# Nanobody substitutions against a DjlA N-terminal domain-containing protein

The target was a co-chaperone DjlA N-terminal domain-containing protein from Rhodobacterales: MPFILGALALLGAAYFWYSRMRGAADMAGELMEAAGDVRAAARRFGYKLRRKEHPVDGVEEPVVAAAGIAEAFISLDDLPTRGQRTGILQGLQKAYRVDLNGAEEAAVLGRWLVGQCGAPDAAISRIVKKLHSLGGQGALQPLLTVLDTAAGAEGGSLGPRQQEALAEISRRFGV

Starting nanobody, numbered sequentially along the chain: QVQLQESGGGLVQPGGSLRLSCAASGTDDPLIFLGWYRQAPGKERELVASILVGGTADYAESVEGRFTISRDNVKNTLYLQMNSLKPEDTAMYYCRDRVTGSWGQGTQVTVSS

Structure prediction before any mutation:
């Protein structure tokens, strides 16, 4: 019996290490194909992508989730403007107390995440779920600050798809 | 169709106070992004204060510390408490639903001896 238990422990340890190495390789593969600025942003924000998980599941910091939602939000109805992109950076700095460089890196990683989701509305739906899991109800007000600042940069009203996305976000947070 | 109606404007002496109200109708849901704007004679319309559905507020530098924006989500009403009024605050004041872009018709505030 003792040598059987020892053998099972060794096989379990070997399988555990093998599974860890495969997960790391898959994670590195997807991220290694990303541009250098995306990889740098991923390192800054402790991004952790695992095998068989969606890239959004690797987000550890709410500021990255908020950046992704905002980047998708400004793409819903029309092409993003420079004013809207500047507004995202200003909103991120205000709501999450990051400097300009941190806001720019969060936006870079956020845009990459949106690209991993396909359409901007699908990106918002997935990333809002992740944001809610990271920060609960407390995540809503910082997100709304970013969206308000981004949309307000051009002085207009929200487009119809932006209005729908905002309604979905509000429902997720019970507002 | 969201509809907005301002009230509470008037003539007041410098140093005085006024409280503006904006009643929203045409929806049962709380409005997400609300704001007060003003337009003085010969000037562009400018944002005075904004408020999110959760209560987070932001103010123009010229009014910070003197004006307070608030909202009642049950009544669907937006407020602006204006204290320590100055002649420079004389303007037509508008509330706005920043989601749809809807404006109220405005309420005049005049600060004069």
């Amino acid at each position: 019996m003792p040598f059987i238990l020892g053998a099972l422990a060794l096989l379990g340890a070997a399988y555990f290490w093998y599974s860890r190495m495969r997960g790391a390789a898959d994670m590195a593969g997807e991220l290694m194909e990303a541009a250098g600025d995306v990889r740098a942003a991923a390192r800054r924000f402790g991004y952790k992508l695992r095998r068989k998980e969606h890239p959004v599941d690797g987000v550890e910091e709410p500021v990255v989730a908020a950046a992704g939602i905002a980047e998708a939000f400004i793409s819903l109805d029309d092409l993003p403007t420079r004013g809207q992109r500047t507004g995202i950076l200003q909103g991120l700095q205000k709501a999450y107390r990051v400097d300009l460089n941190g806001a720019e890196e969060a936006a870079v990683l956020g845009r990459w995440l949106v690209g991993q989701c396909g359409a901007p509305d699908a990106a918002i739906s997935r990333i809002v779920k992740k944001l809610h899991s990271l920060g609960g109800q407390g995540a809503l007000q910082p997100l709304l600050t970013v969206l308000d600042t981004a949309a307000g940069a051009e002085g207009g009203s929200l487009g119809p798809r932006q209005q729908e996305a905002l309604a979905e976000i509000s429902r997720r947070f019970g507002v | 169709q969201v509809q907005l109606q301002e009230s509470g404007g008037g003539l007041v002496q410098p140093g005085g106070s006024l409280r503006l109200s904006c009643a929203a109708s045409g929806t049962d849901d709380p409005l997400i992004f609300l704001g007060w704007y003003r337009q003085a004679p010969g000037k562009e319309r400018e944002l005075v204060a904004s408020i999110l559905v959760g209560g987070t507020a932001d103010y123009a530098e010229s009014v910070e510390g003197r004006f307070t924006i608030s909202r009642d989500n049950v009544k669907n009403t937006l407020y602006l408490q204006m204290n320590s009024l100055k002649p420079e605050d004389t303007a037509m004041y508008y509330c706005r639903d920043r989601v749809t872009g809807s404006w109220g018709q405005g309420t005049q505030v005049t600060v004069s001896s």

All structures and binding outcomes here were computed, and none came from an assay.

## CDR2 and CDR3 against the target's helices and loop

Step 1 was G54L, at a CDR2 glycine that only grazed the target's Gln141. Predicted affinity decreased. Leu54 packed against the target's Leu140 and Gln141, so the new contacts did not explain the loss.

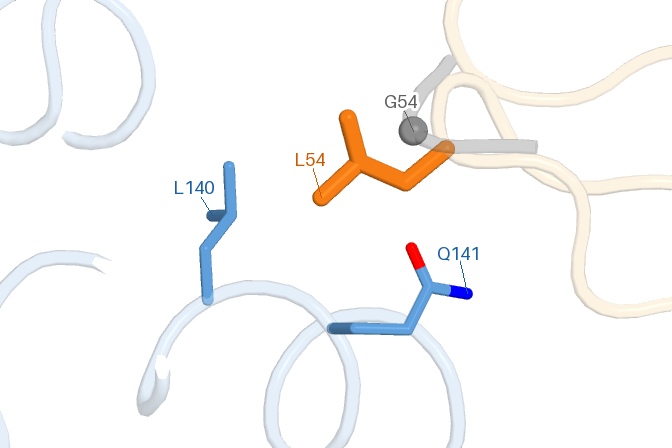
G54L beside target Leu140 and Gln141, with the old side chain gray, the new one orange and target residues blue. In every panel, a dashed line is a polar contact in that particular model; the text goes by what most predictions agree on, which may be fewer bonds.

Step 2 combined G54T, R96S, R98S and V99N. Besides Gly54, this replaced three CDR3 residues: Arg96 hydrogen-bonded to the target's Gly155 backbone, Arg98 formed a salt bridge with its Asp148, and Val99 paired backbones with its Leu158 while packing against Leu158, Gln163 and Leu166. The set was predicted to be very damaging. No reliable binding arrangement emerged, possibly because charge pairing and hydrophobic packing were disturbed together.

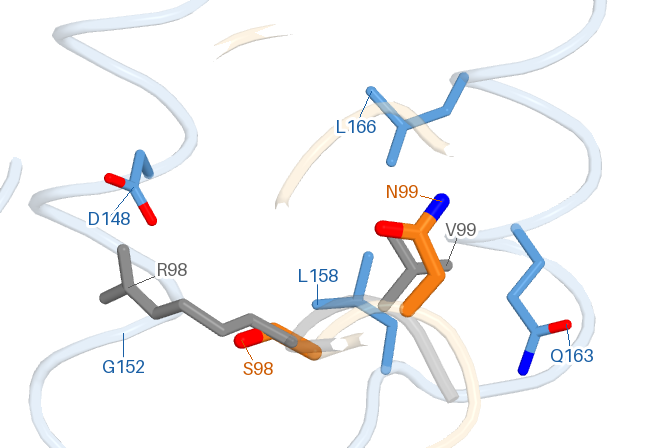
V99N and R98S with target Asp148, Leu158, Gln163 and Leu166.

In step 3, L52H replaced a CDR2 leucine lying against the target's Leu144, Thr145 and Asp148. It came out ahead in the prediction and became the running best. His52 packed against Gln141, Leu144 and Thr145, and hydrogen-bonded to the Gln141 backbone and to Thr145's backbone and side chain. The binder's Ile32 lost contact with Leu144, but a ring able to both pack and hydrogen-bond probably suited this partly polar helical surface better than leucine.

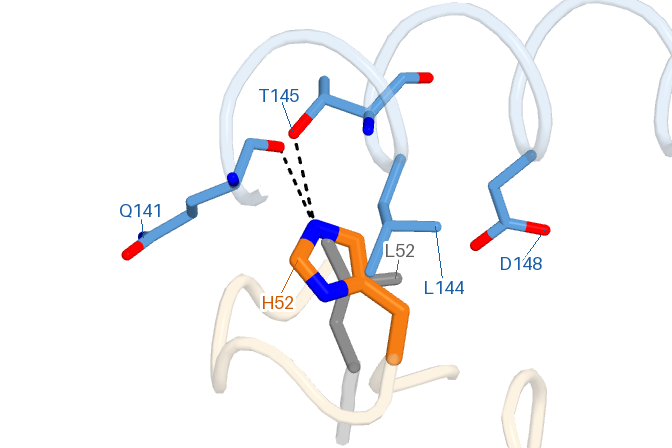
L52H with target Gln141, Leu144, Thr145 and Asp148.

## The hydrophobic patch and its charged neighbors

Step 4 made F33W, H52F, D58N and R98M. In CDR1, Phe33 had covered the target's Leu144, Leu147, Asp148, Leu158 and Leu166. His52 had supplied its hydrogen bonds, while Asp58 and Arg98 had formed salt bridges with the target's Lys94 and Asp148, respectively.

The variant was expected to be a weaker binder than the running best. It docked differently, with Trp33 on Leu144 and Leu166, Phe52 on those leucines and Asp148, Asn58 against Gln163, and Met98 grazing Val175. Losing the polar anchors may have allowed the shift, though no single substitution could be blamed.

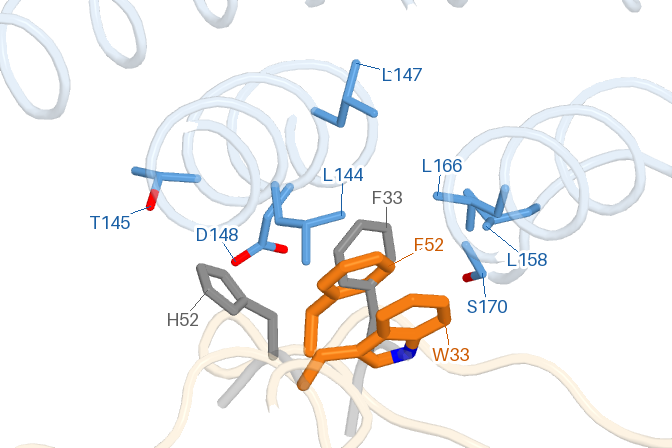
H52F and F33W with target Leu144, Leu147, Asp148, Leu158 and Leu166.

Step 5 introduced I32V, F33L, G54R and D58T. Ile32 had rested on the target's Leu166, beside Phe33 on the leucine patch. Gly54 had brushed the target's Gln141 and Leu144, and Asp58 had paired with its Lys94. The combination ranked far lower, and its placement was too uncertain to read. Shrinking both CDR1 side chains may have left the patch poorly covered, but the CDR2 changes could also have contributed.

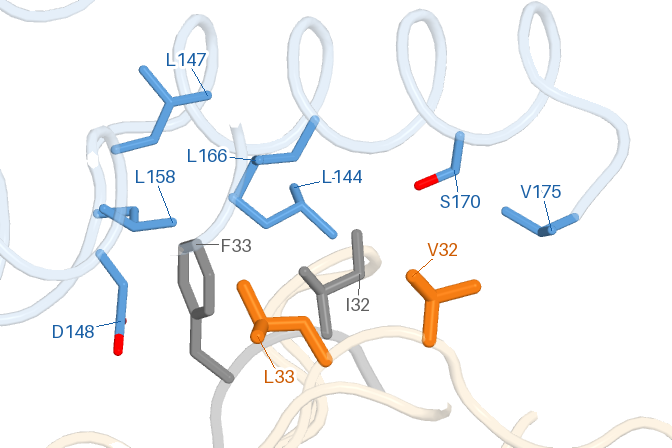
F33L and I32V with target Leu144, Leu147, Leu158 and Leu166.

Step 6, R98K, changed only the arginine paired with the target's Asp148. It was predicted to be tolerated, with essentially no change, and the running best kept Arg98. Lysine preserved the salt bridge, suggesting that either long, positive side chain could serve.

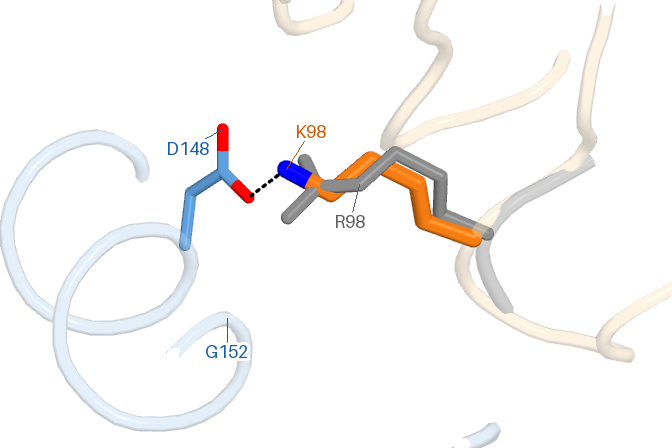
R98K near target Asp148 and Gly152.

## CDR2 from Lys94 to Val175 of the target

Step 7 paired T56E with D58S. By then Thr56 only skimmed the target's Thr145, while Asp58 held the salt bridge to its Lys94. Predicted affinity increased, and both substitutions entered the running best.

Glu56 took over the salt bridge and packed against Lys94 and Thr145. Ser58 made only slight contact with the lysine, and the binder's Ala57 backbone gained a hydrogen bond to it. Moving the negative charge to a longer side chain at position 56 probably engaged Lys94 better, although neither change was tried alone.

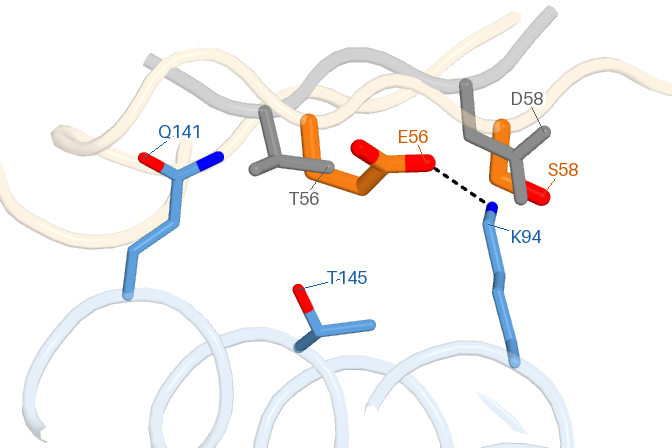
T56E and D58S with target Lys94, Gln141 and Thr145.

Step 8 brought D28T, S50N, V53L and G54M. Asp28 in CDR1 had no lasting contact with the target. In CDR2, Ser50 grazed the target's Asp148, Val53 its Leu144, and Gly54 its Gln141 and Leu144. The set was predicted to be advantageous, and all four were carried forward.

Leu53 packed against Leu144 and Val175, and Met54 against Leu140 and Gln141, while Thr28 and Asn50 remained as uninvolved as their predecessors. The binder's His52 also gained packing against Asp148, and Glu56 a hydrogen bond to Gln141. Fuller hydrophobic coverage was a plausible reason, but Leu54 had reached the same partners as Met54 in step 1 and ranked lower. Methionine's flexibility or the changed surroundings may have made the difference.

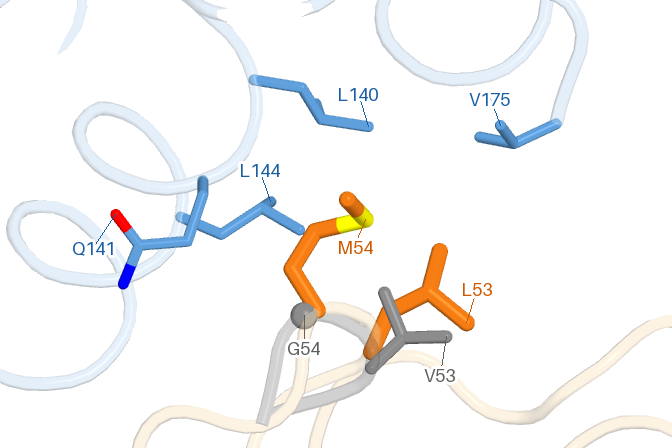
G54M and V53L with target Leu140, Gln141, Leu144 and Val175.

## The binder's side chains around target Leu144

Step 9 was F33I alone, replacing the ring that lay across the target's Leu144, Leu147, Asp148, Leu158 and Leu166. Predicted affinity decreased sharply. The complex had no dependable geometry, suggesting that hydrophobicity alone was insufficient: a smaller, beta-branched side chain probably could not span the patch as phenylalanine did.

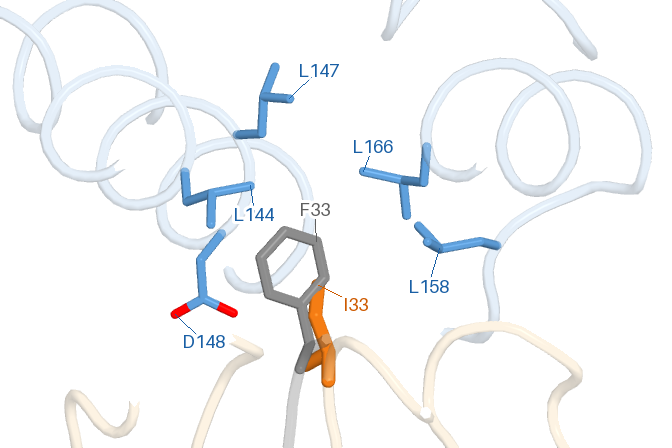
F33I with target Leu144, Leu147, Asp148, Leu158 and Leu166.

Step 10 combined H52F and V99T. His52 had hydrogen-bonded to the target's Gln141 and Thr145, and Val99 had sat against its Leu158, Gln163 and Leu166. The pair came out far behind in the prediction. The nanobody shifted, putting Phe52 on Leu147, Asp148, Leu158 and Leu166, and Thr99 against Gln141. Either lost hydrogen bonding at position 52 or added polarity at 99 could have been responsible.

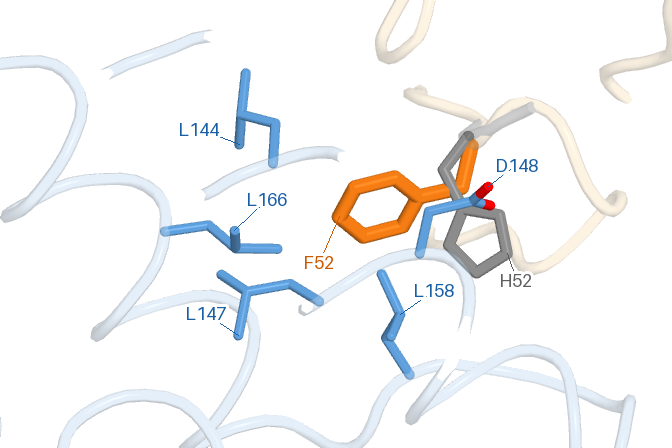
H52F with target Leu144, Leu147, Asp148, Leu158 and Leu166, the old binder laid onto the new pose.

In step 11, L53G and M54W replaced the leucine on the target's Leu144 and Val175 and the methionine on its Leu140 and Gln141. This was expected to be a much weaker binder.

Gly53 only brushed Gln141 and Leu144. Trp54 took over Leu144 and Val175 and made a backbone hydrogen bond to Gln141, but no longer covered Leu140. The binder's His52 stopped packing against Gln141 and Leu144 and rearranged its hydrogen bonds, gaining one to Asp148, while Ser58 gained one to Lys94. A single bulky ring apparently could not replace two well-placed side chains, even with these new bonds.

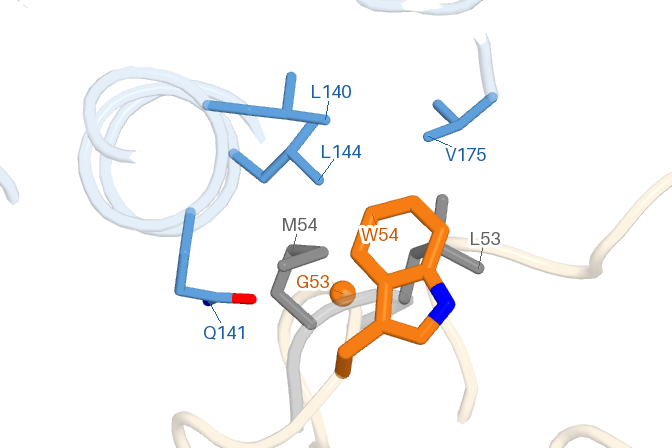
M54W and L53G with target Leu140, Gln141, Leu144 and Val175.

Step 12 made H52F by itself, at the histidine bonded to the target's Gln141 and Thr145 and packed against those residues, Leu144 and Asp148. It ranked far lower. In an altered docking arrangement, Phe52 lay on Leu144, Leu147, Asp148, Leu158 and Leu166, the site Phe33 occupied in the running best. Every Phe52 variant had shifted, which suggested that histidine's polar ring helped hold the nanobody in register.

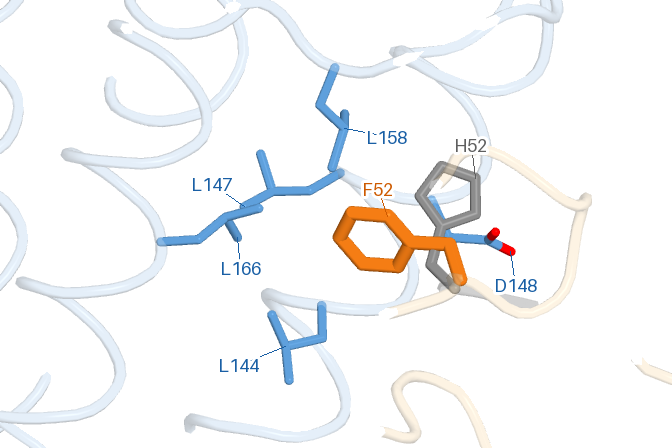
H52F with target Leu144, Leu147, Asp148, Leu158 and Leu166, the old binder superimposed on the new pose.

## CDR3 and the flanks of the interface

Step 13 made I32V, S58G, R98S and V99F. Ile32 had touched the target's Leu166, Ser58 had grazed its Lys94, Arg98 had paired with its Asp148, and Val99 had nestled against its Leu158, Gln163 and Leu166. Together they were predicted to be severely damaging. No trustworthy arrangement was found. Losing the salt bridge or crowding position 99 were possible causes, but neither was isolated.

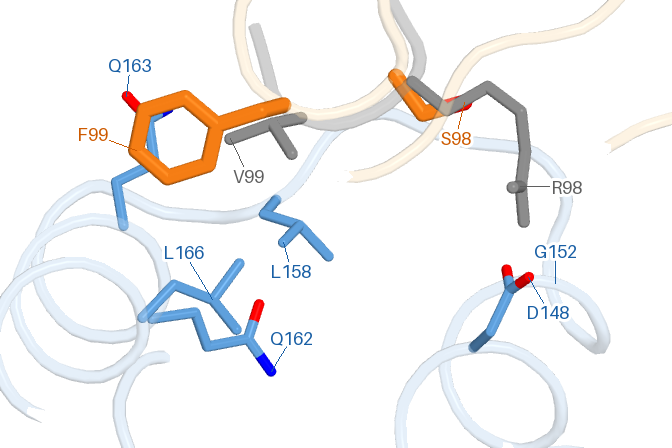
V99F and R98S with target Asp148, Leu158, Gln163 and Leu166, the variant laid onto the earlier design's pose.

Step 14, R96I, replaced the arginine hydrogen-bonded to the backbone of the target's loop residue Gly155. Predicted affinity was about the same, and Arg96 stayed. Ile96 made no persistent target contact, and the binder's His52 lost its hydrogen bond and packing with Gln141. These contacts therefore seemed dispensable, hinting that His52's bonding to Thr145 mattered more.

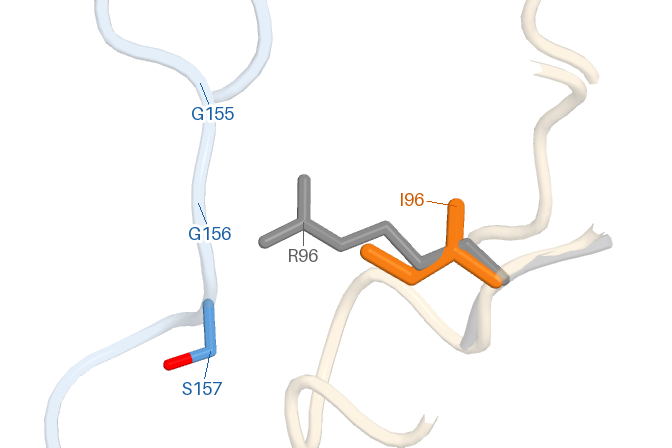
R96I near target Gly155, Gly156 and Ser157.

Step 15 was L53M, at the leucine against the target's Leu144 and Val175. It ranked about level with the running best, which kept Leu53. Methionine reached the same partners, so the site appeared to accept either similarly sized hydrophobic side chain.

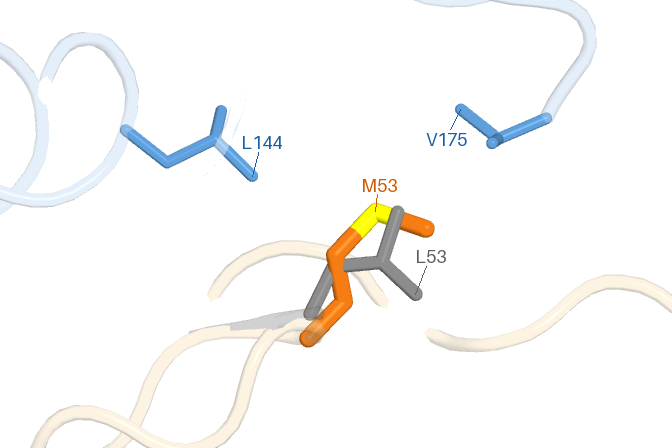
L53M with target Leu144 and Val175.

## What this target wants from a binder

The best design overall came from step 8 and carried D28T, S50N, L52H, V53L, G54M, T56E and D58S. It had a confidently modelled interface and was expected to be a much stronger binder than the starting nanobody.

Final sequence: QVQLQESGGGLVQPGGSLRLSCAASGTTDPLIFLGWYRQAPGKERELVANIHLMGEASYAESVEGRFTISRDNVKNTLYLQMNSLKPEDTAMYYCRDRVTGSWGQGTQVTVSS

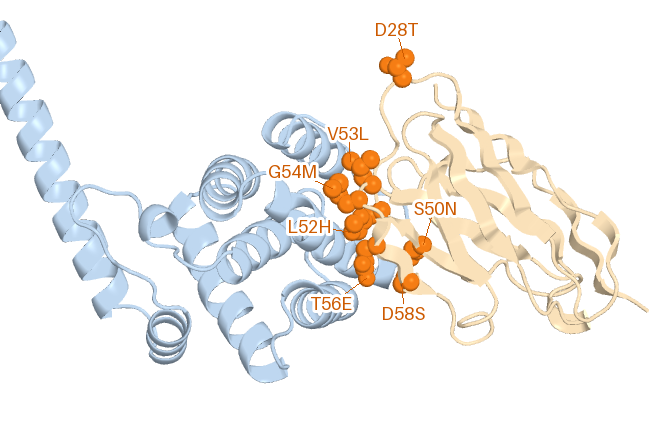
The final complex, with the target pale blue, the binder pale orange and side chains that differ from the start as orange spheres.

The predictions favored a hydrophobic center held in place by polar contacts. On the binder, that meant Phe33 across the target's Leu144, Leu147, Leu158 and Leu166, and His52 hydrogen-bonding to its Thr145. Ile32 and Val99 flanked the patch, with Val99 pairing backbones with the target's Leu158, though neither was changed alone.

Around that center, they favored leucine or methionine at binder position 53, Glu56 with Ser58 facing the target's Lys94, and arginine or lysine at 98 facing its Asp148. Met54 was supported only as part of a group, and Arg96 appeared replaceable.

The predictions disfavored isoleucine at 33, phenylalanine at 52, leucine at 54 in the starting design, and Gly53 combined with Trp54. Every variant lacking the positive charge at 98 also ranked lower, although each carried other substitutions.